The target, a predicted transcriptional regulator from Paenibacillus: MGMTVIKTMGELIQDTRRALDITLTQLSEMSGIPKGTISKIEKGDVKRPEFETIRPLAMVLKIPLETLIDYYIETGLLINQQNTI

The starting design, a 92-residue minibinder: SSSFRKLARGVAELIIELAEKKGIDKDDLIEELFSDKNVARYLLLAMMGRVEKIKDPELKREHSEILEEALNDEEAMRELLEEAARIIEEER

Predicted complex (target, then binder):
């Protein structure tokens, strides 16, 4: 019954930004990434976010770079490969 | 041994640790690393995070330079991943 919900990369970015009390506009200005692009990523509308987009966001938000692949794997790409017969 | 091979050993260890952490077959992870450049780049970002923790400044510099080349050049990326895969195979 009590399942642990695994954060997506978009949820990680949104939760971290909000915890720092940073607006989408401020994050856009600090990272150089367009506000609309950040919004789509946070909502989960981008399944495979571009490396060149995520790296600046993570650097501004001080998200440990080591952890990013964990959230990428949770998008289900490797899980589907793992279950192939 | 060269700085390239020492770094490749670190990448090999990261691949093994990540596969164990996620409960996936390391051979499947290796295959995905060669088939999806974004997965490979996220792995190399993870390795960069480990390299930043190295205390020896010359070793840190050498490893960082190799990793930055691999992040910016697909052939350099492939060469590093191939060496890491060879190390995994040799240590079965």

The site was a mostly helical, hydrophobic surface formed by target Phe51, Ile54, Leu65, Leu68, Ile69, Tyr72 and Ile73, bordered by Arg55, the acidic Glu66, Asp70 and Glu74, and a loop from Arg48 to Glu50. The binder met it mainly with helices 1 and 3. All structures were computer models, and every effect on binding was predicted from them rather than measured. Each candidate carried one binder substitution, made in and compared with the best design so far, the template.

L45I changed a helix 3 leucine that lay against target Phe51, Arg55, Leu65 and Leu68. The candidate ranked far lower. It could not be placed reliably on the target; perhaps isoleucine's branch next to the backbone fitted this helical position poorly.

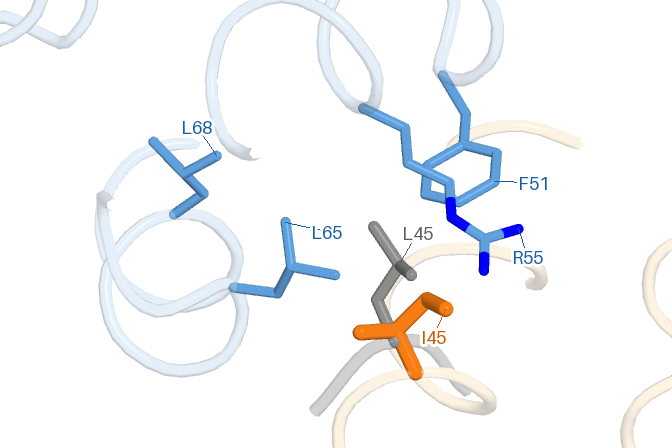
L45I, with the old side chain gray, the new one orange, and target Phe51, Arg55, Leu65 and Leu68 blue. Here and below, any dashes link polar atoms that lie close in one sampled model; the description keeps to bonds found in a majority of the models.

K22H replaced a helix 1 lysine that touched target Asp70 and Ile73, hydrogen-bonded to the Asp70 backbone and formed a salt bridge with Glu74. It was predicted to boost binding greatly and became the template. Histidine packed against all three residues and hydrogen-bonded to both acids, while contacts shifted elsewhere, including the loss of two salt bridges to target Glu66. A compact, largely neutral side chain may have suited this edge better than flexible lysine.

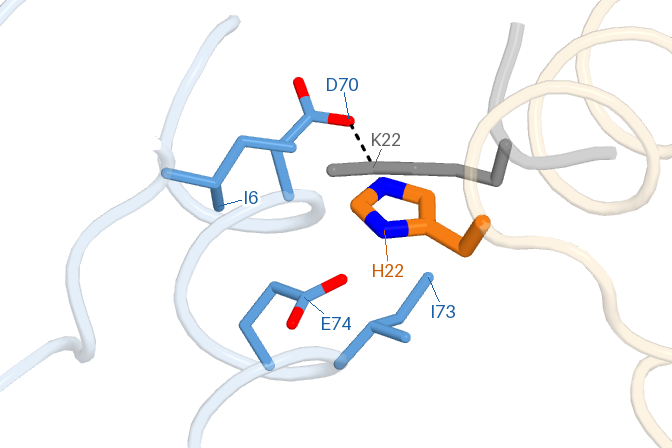
K22H beside target Asp70, Ile73 and Glu74.

In helix 1, L18M altered a leucine resting on target Ile69. This candidate scored far below the template and gave no dependable binding geometry. Methionine is also hydrophobic, so leucine's shape probably mattered.

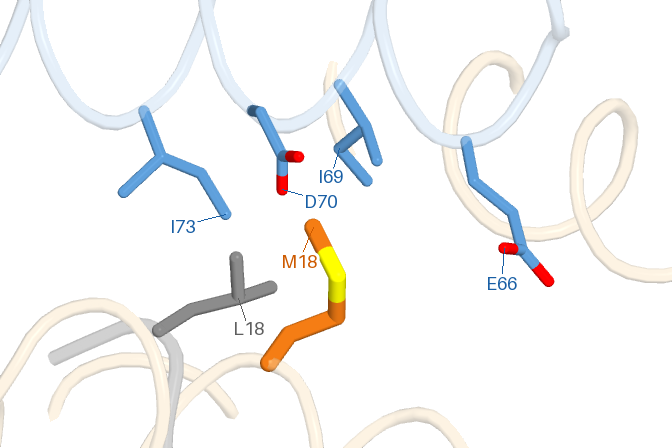
L18M with target Glu66, Ile69, Asp70 and Ile73.

A46T enlarged a helix 3 alanine that sat against target Glu66. It was predicted to diminish binding. Threonine kept that contact and added a hydrogen bond to the Glu66 backbone, which apparently did not repay its extra bulk or weaker helix preference.

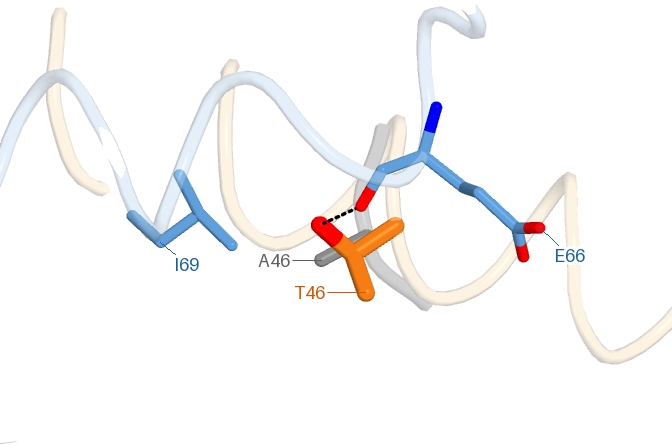
A46T near target Glu66 and Ile69.

A46Y put an aromatic ring in place of the same alanine, opposite target Glu66. The candidate ranked far worse, and its placement was uncertain. Together with threonine, this suggested little room for more than a methyl group.

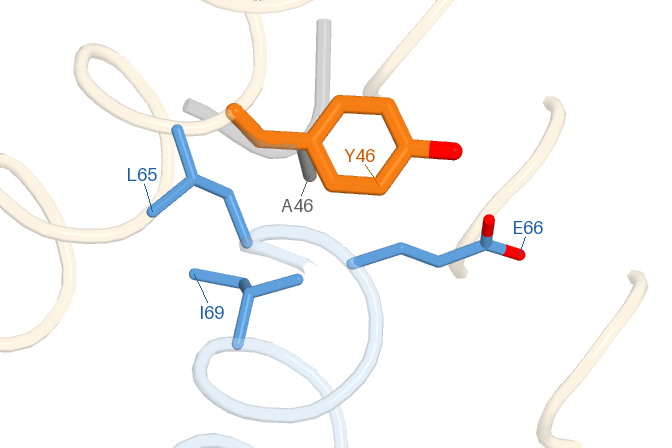
A46Y with target Leu65, Glu66 and Ile69.

R41G removed a helix 3 side chain that leaned on target Phe51 and paired with target Glu52. The candidate ranked higher and was carried forward. Glycine only grazed Phe51, but binder Asn38 gained hydrogen bonds to the target's Pro49 backbone and Tyr72, and binder Tyr42 reached target Glu50. Binder Glu32 and Asp36 let go of target Leu77 and Tyr72, respectively. Removing the arginine may have let helix 3 settle against the target loop.

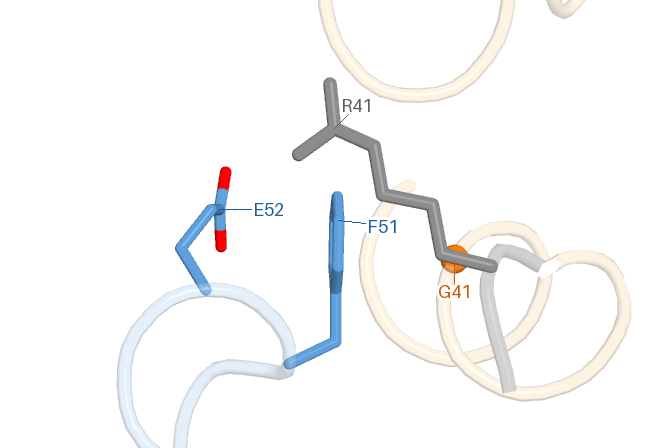
R41G beside target Phe51 and Glu52.

L45G stripped away the leucine side chain that now touched target Phe51 and Arg55. It was predicted to be harmful. Glycine made only glancing contact with target Phe51, Leu65 and Glu66. Binder Met48 picked up target Arg55, but presumably could not replace the lost hydrophobic packing.

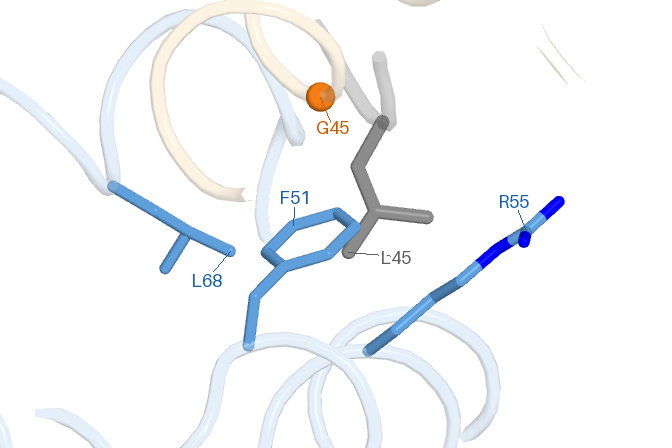
L45G with target Phe51, Arg55 and Leu68.

L29F changed a helix 2 leucine with no lasting target contact. The candidate ranked level with the template and was not kept. Phenylalanine reached target Ile73, a contact that seemed to add little.

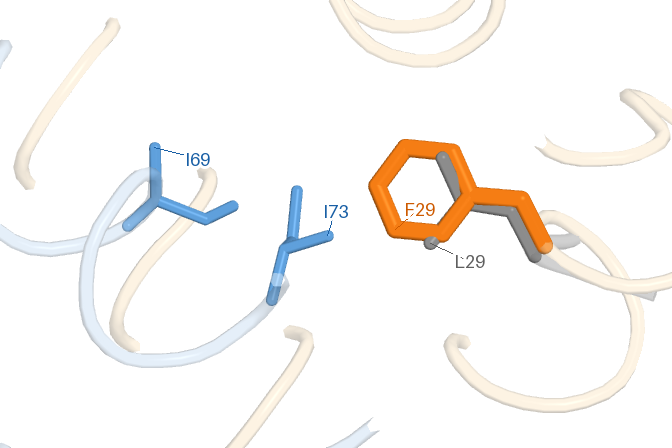
L29F near target Ile69 and Ile73.

L45W placed tryptophan where leucine met target Phe51 and Arg55. It scored far below the template. The ring touched both, plus target Leu65 and Leu68, but binder Asn38 lost its hydrogen bonds to target Pro49 and Tyr72. The bulk probably displaced helix 3, so wider local contact came at a cost elsewhere.

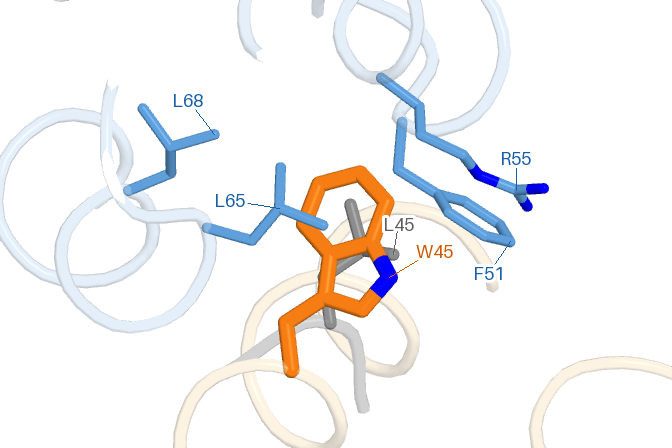
L45W among target Phe51, Arg55, Leu65 and Leu68.

In the loop before helix 3, D36L replaced an aspartate salt-bridged to target Arg48. It was predicted to be harmless but brought no gain, and the template stood. Leucine merely brushed Arg48, suggesting that the charge pair had been worth little.

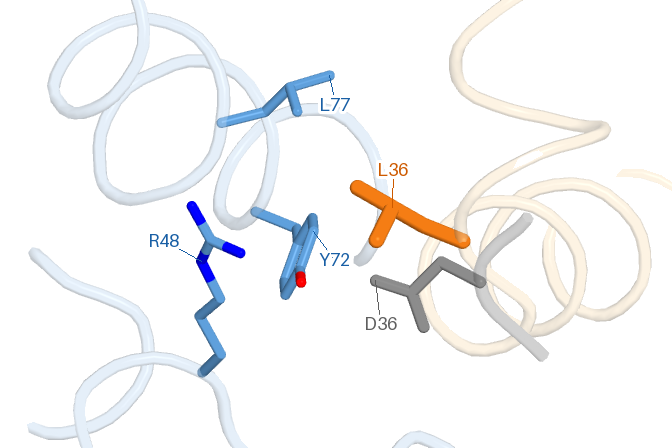
D36L with target Arg48, Tyr72 and Leu77.

E52A shortened the binder's own Glu52, a helix 3 residue that skimmed target Leu65. The candidate ranked about the same and was set aside. Alanine made no persistent contact, consistent with a peripheral position.

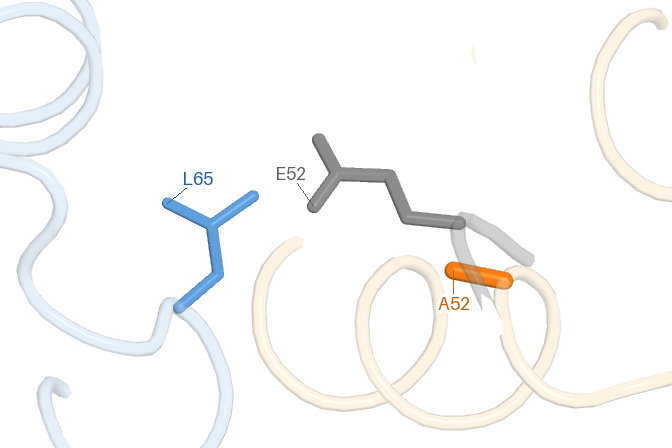
E52A near target Leu65.

L43K introduced a charge where a helix 3 leucine packed against target Ile69. It ranked lower. Lysine touched target Ile69 and Ile73 and hydrogen-bonded to the Ile69 and Tyr71 backbones, but binder His22 and Asn38 each lost a hydrogen bond, and binder Tyr42 left target Ile69. Partly burying a charge among hydrophobic residues likely cost more than the new bonds returned.

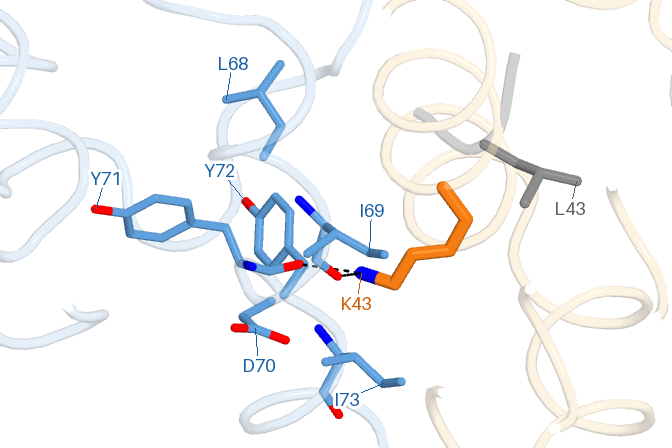
L43K beside target Ile69, Tyr71, Tyr72 and Ile73.

E52M returned to the binder glutamate at the fringe of target Leu65. Predicted binding was essentially unchanged, and glutamate stayed. Like alanine, methionine found no steady partner, so neither charge nor length seemed important here.

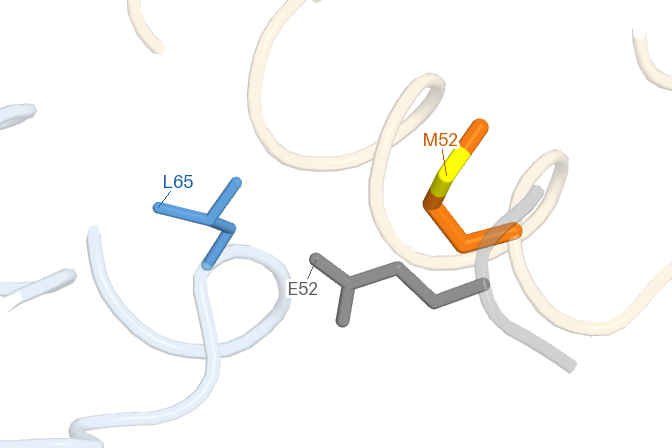
E52M near target Leu65.

H22F exchanged the histidine that packed against target Asp70, Ile73 and Glu74 and hydrogen-bonded to the two acids. It scored on a par with the template, which was retained. Phenylalanine kept only the packing on Asp70 and Ile73, implying that the hydrogen bonds were dispensable.

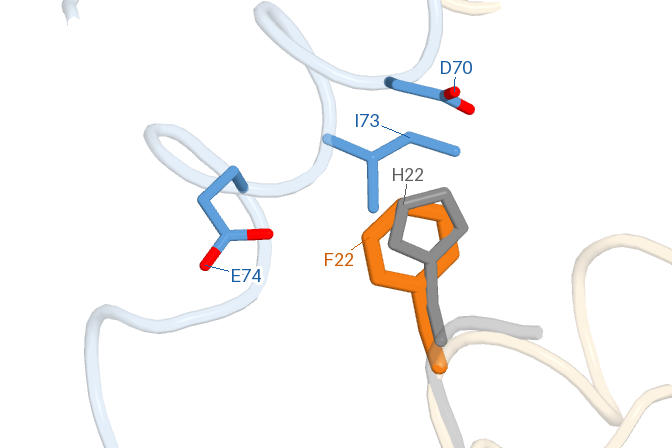
H22F with target Asp70, Ile73 and Glu74.

N38L replaced a helix 3 asparagine that touched target Glu50 and Tyr72 and hydrogen-bonded to Tyr72 and the Pro49 and Phe51 backbones. It was predicted to diminish binding. Leucine lay against target Arg48, Glu50, Phe51 and Tyr72 but made none of those bonds. The target's exposed backbone apparently needed a polar partner.

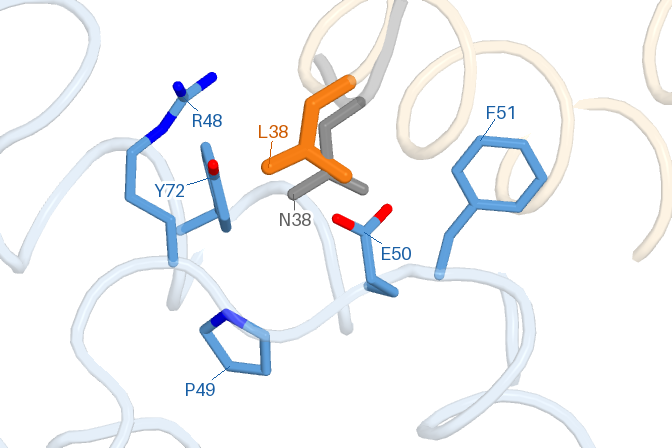
N38L with target Arg48, Pro49, Glu50, Phe51 and Tyr72.

V39M lengthened a helix 3 valine in contact with target Tyr72. The candidate scored above the template and took its place. Methionine still packed against Tyr72, while binder Asp36 traded its salt bridge with target Arg48 for packing and a hydrogen bond on that tyrosine. Binder Asn38 gained a hydrogen bond to the target's Arg48 backbone, although binder Tyr42 and Leu43 each lost a contact. Methionine's flexibility and stronger helix preference may have helped this end of the helix seat itself.

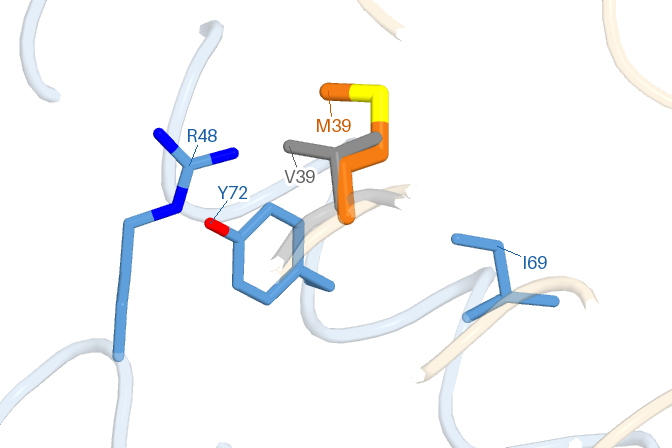
V39M beside target Arg48, Ile69 and Tyr72.

D28E extended a helix 2 aspartate that had no regular partner on the target. It ranked about equally and was not adopted. Glutamate found no partner either, as might be expected away from the interface.

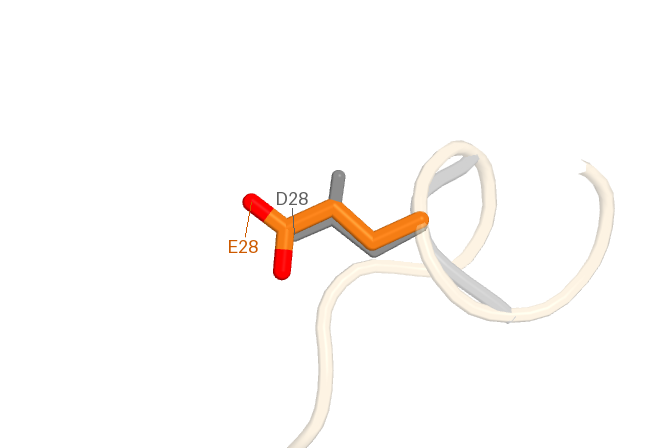
D28E, with no target residue close enough to be drawn.

H22N put an amide in place of the histidine contacting target Asp70, Ile73 and Glu74. It was predicted to be harmless, without benefit, and histidine remained. Asparagine touched only Ile73. Since three different residues served similarly, the earlier gain may have come mainly from removing lysine.

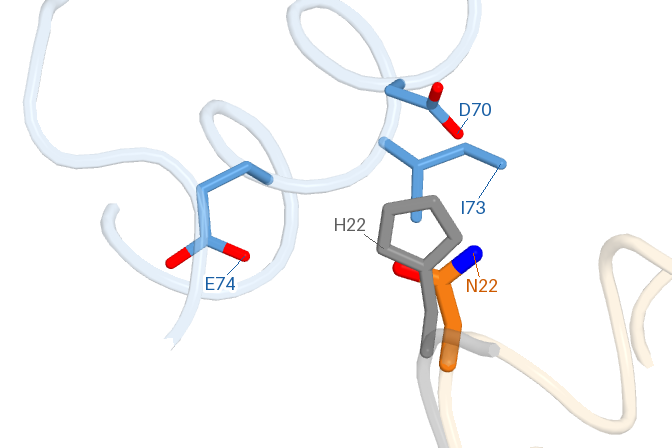
H22N with target Asp70, Ile73 and Glu74.

I24M changed an isoleucine in the loop after helix 1 that rested on target Leu77. The candidate ranked alongside the template and was not kept. Methionine gave up Leu77 and only grazed target Ile73, so this edge contact probably contributed little.

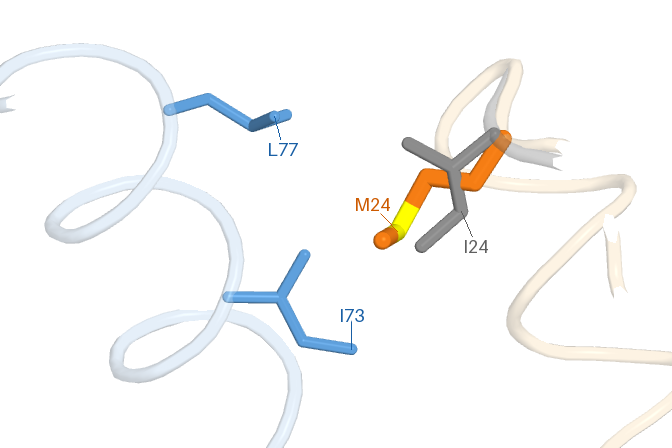
I24M near target Ile73 and Leu77.

The best design overall, K22H/V39M/R41G, ranked far higher than the start and had a confidently modelled interface: SSSFRKLARGVAELIIELAEKHGIDKDDLIEELFSDKNMAGYLLLAMMGRVEKIKDPELKREHSEILEEALNDEEAMRELLEEAARIIEEER

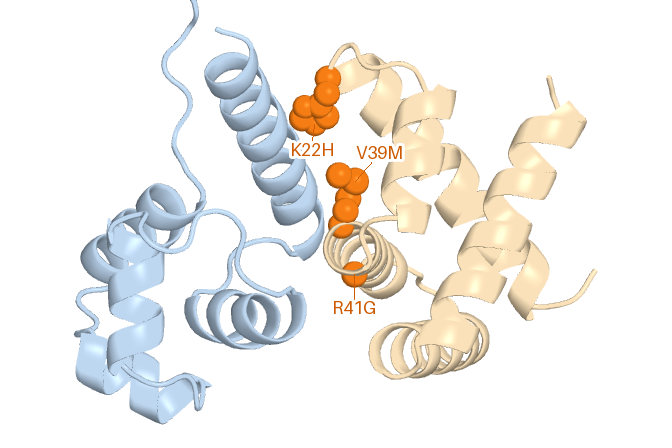
The final complex, with the target pale blue, the binder pale orange and the K22H/V39M/R41G substitutions as orange spheres.

For this target, the predictions favored a binder that laid helix 3 across the hydrophobic patch. Binder Tyr42, never varied, sat at the center, touching target Met9, Phe51, Ile54, Leu68, Ile69 and Tyr72 and hydrogen-bonding to the Pro49 backbone. Around it, the preferred binder residues were a polar Asn38 for the target loop's backbone, methionine at 39 against target Tyr72, glycine rather than arginine at 41, leucines at 43 and 45, and a small alanine at 46. On helix 1, the predictions favored Leu18 against target Ile69 and Ile73, and histidine, phenylalanine or asparagine at 22.

Binder positions 24, 28, 29, 36 and 52 tolerated the substitutions tried. The predictions argued against lysine at 22 or 43, a nonpolar replacement at 38, added bulk at 46, and reshaping the leucines at 18 and 45. Extra contacts at one position were a poor guide to ranking; how the whole helix sat against the target appeared to matter more.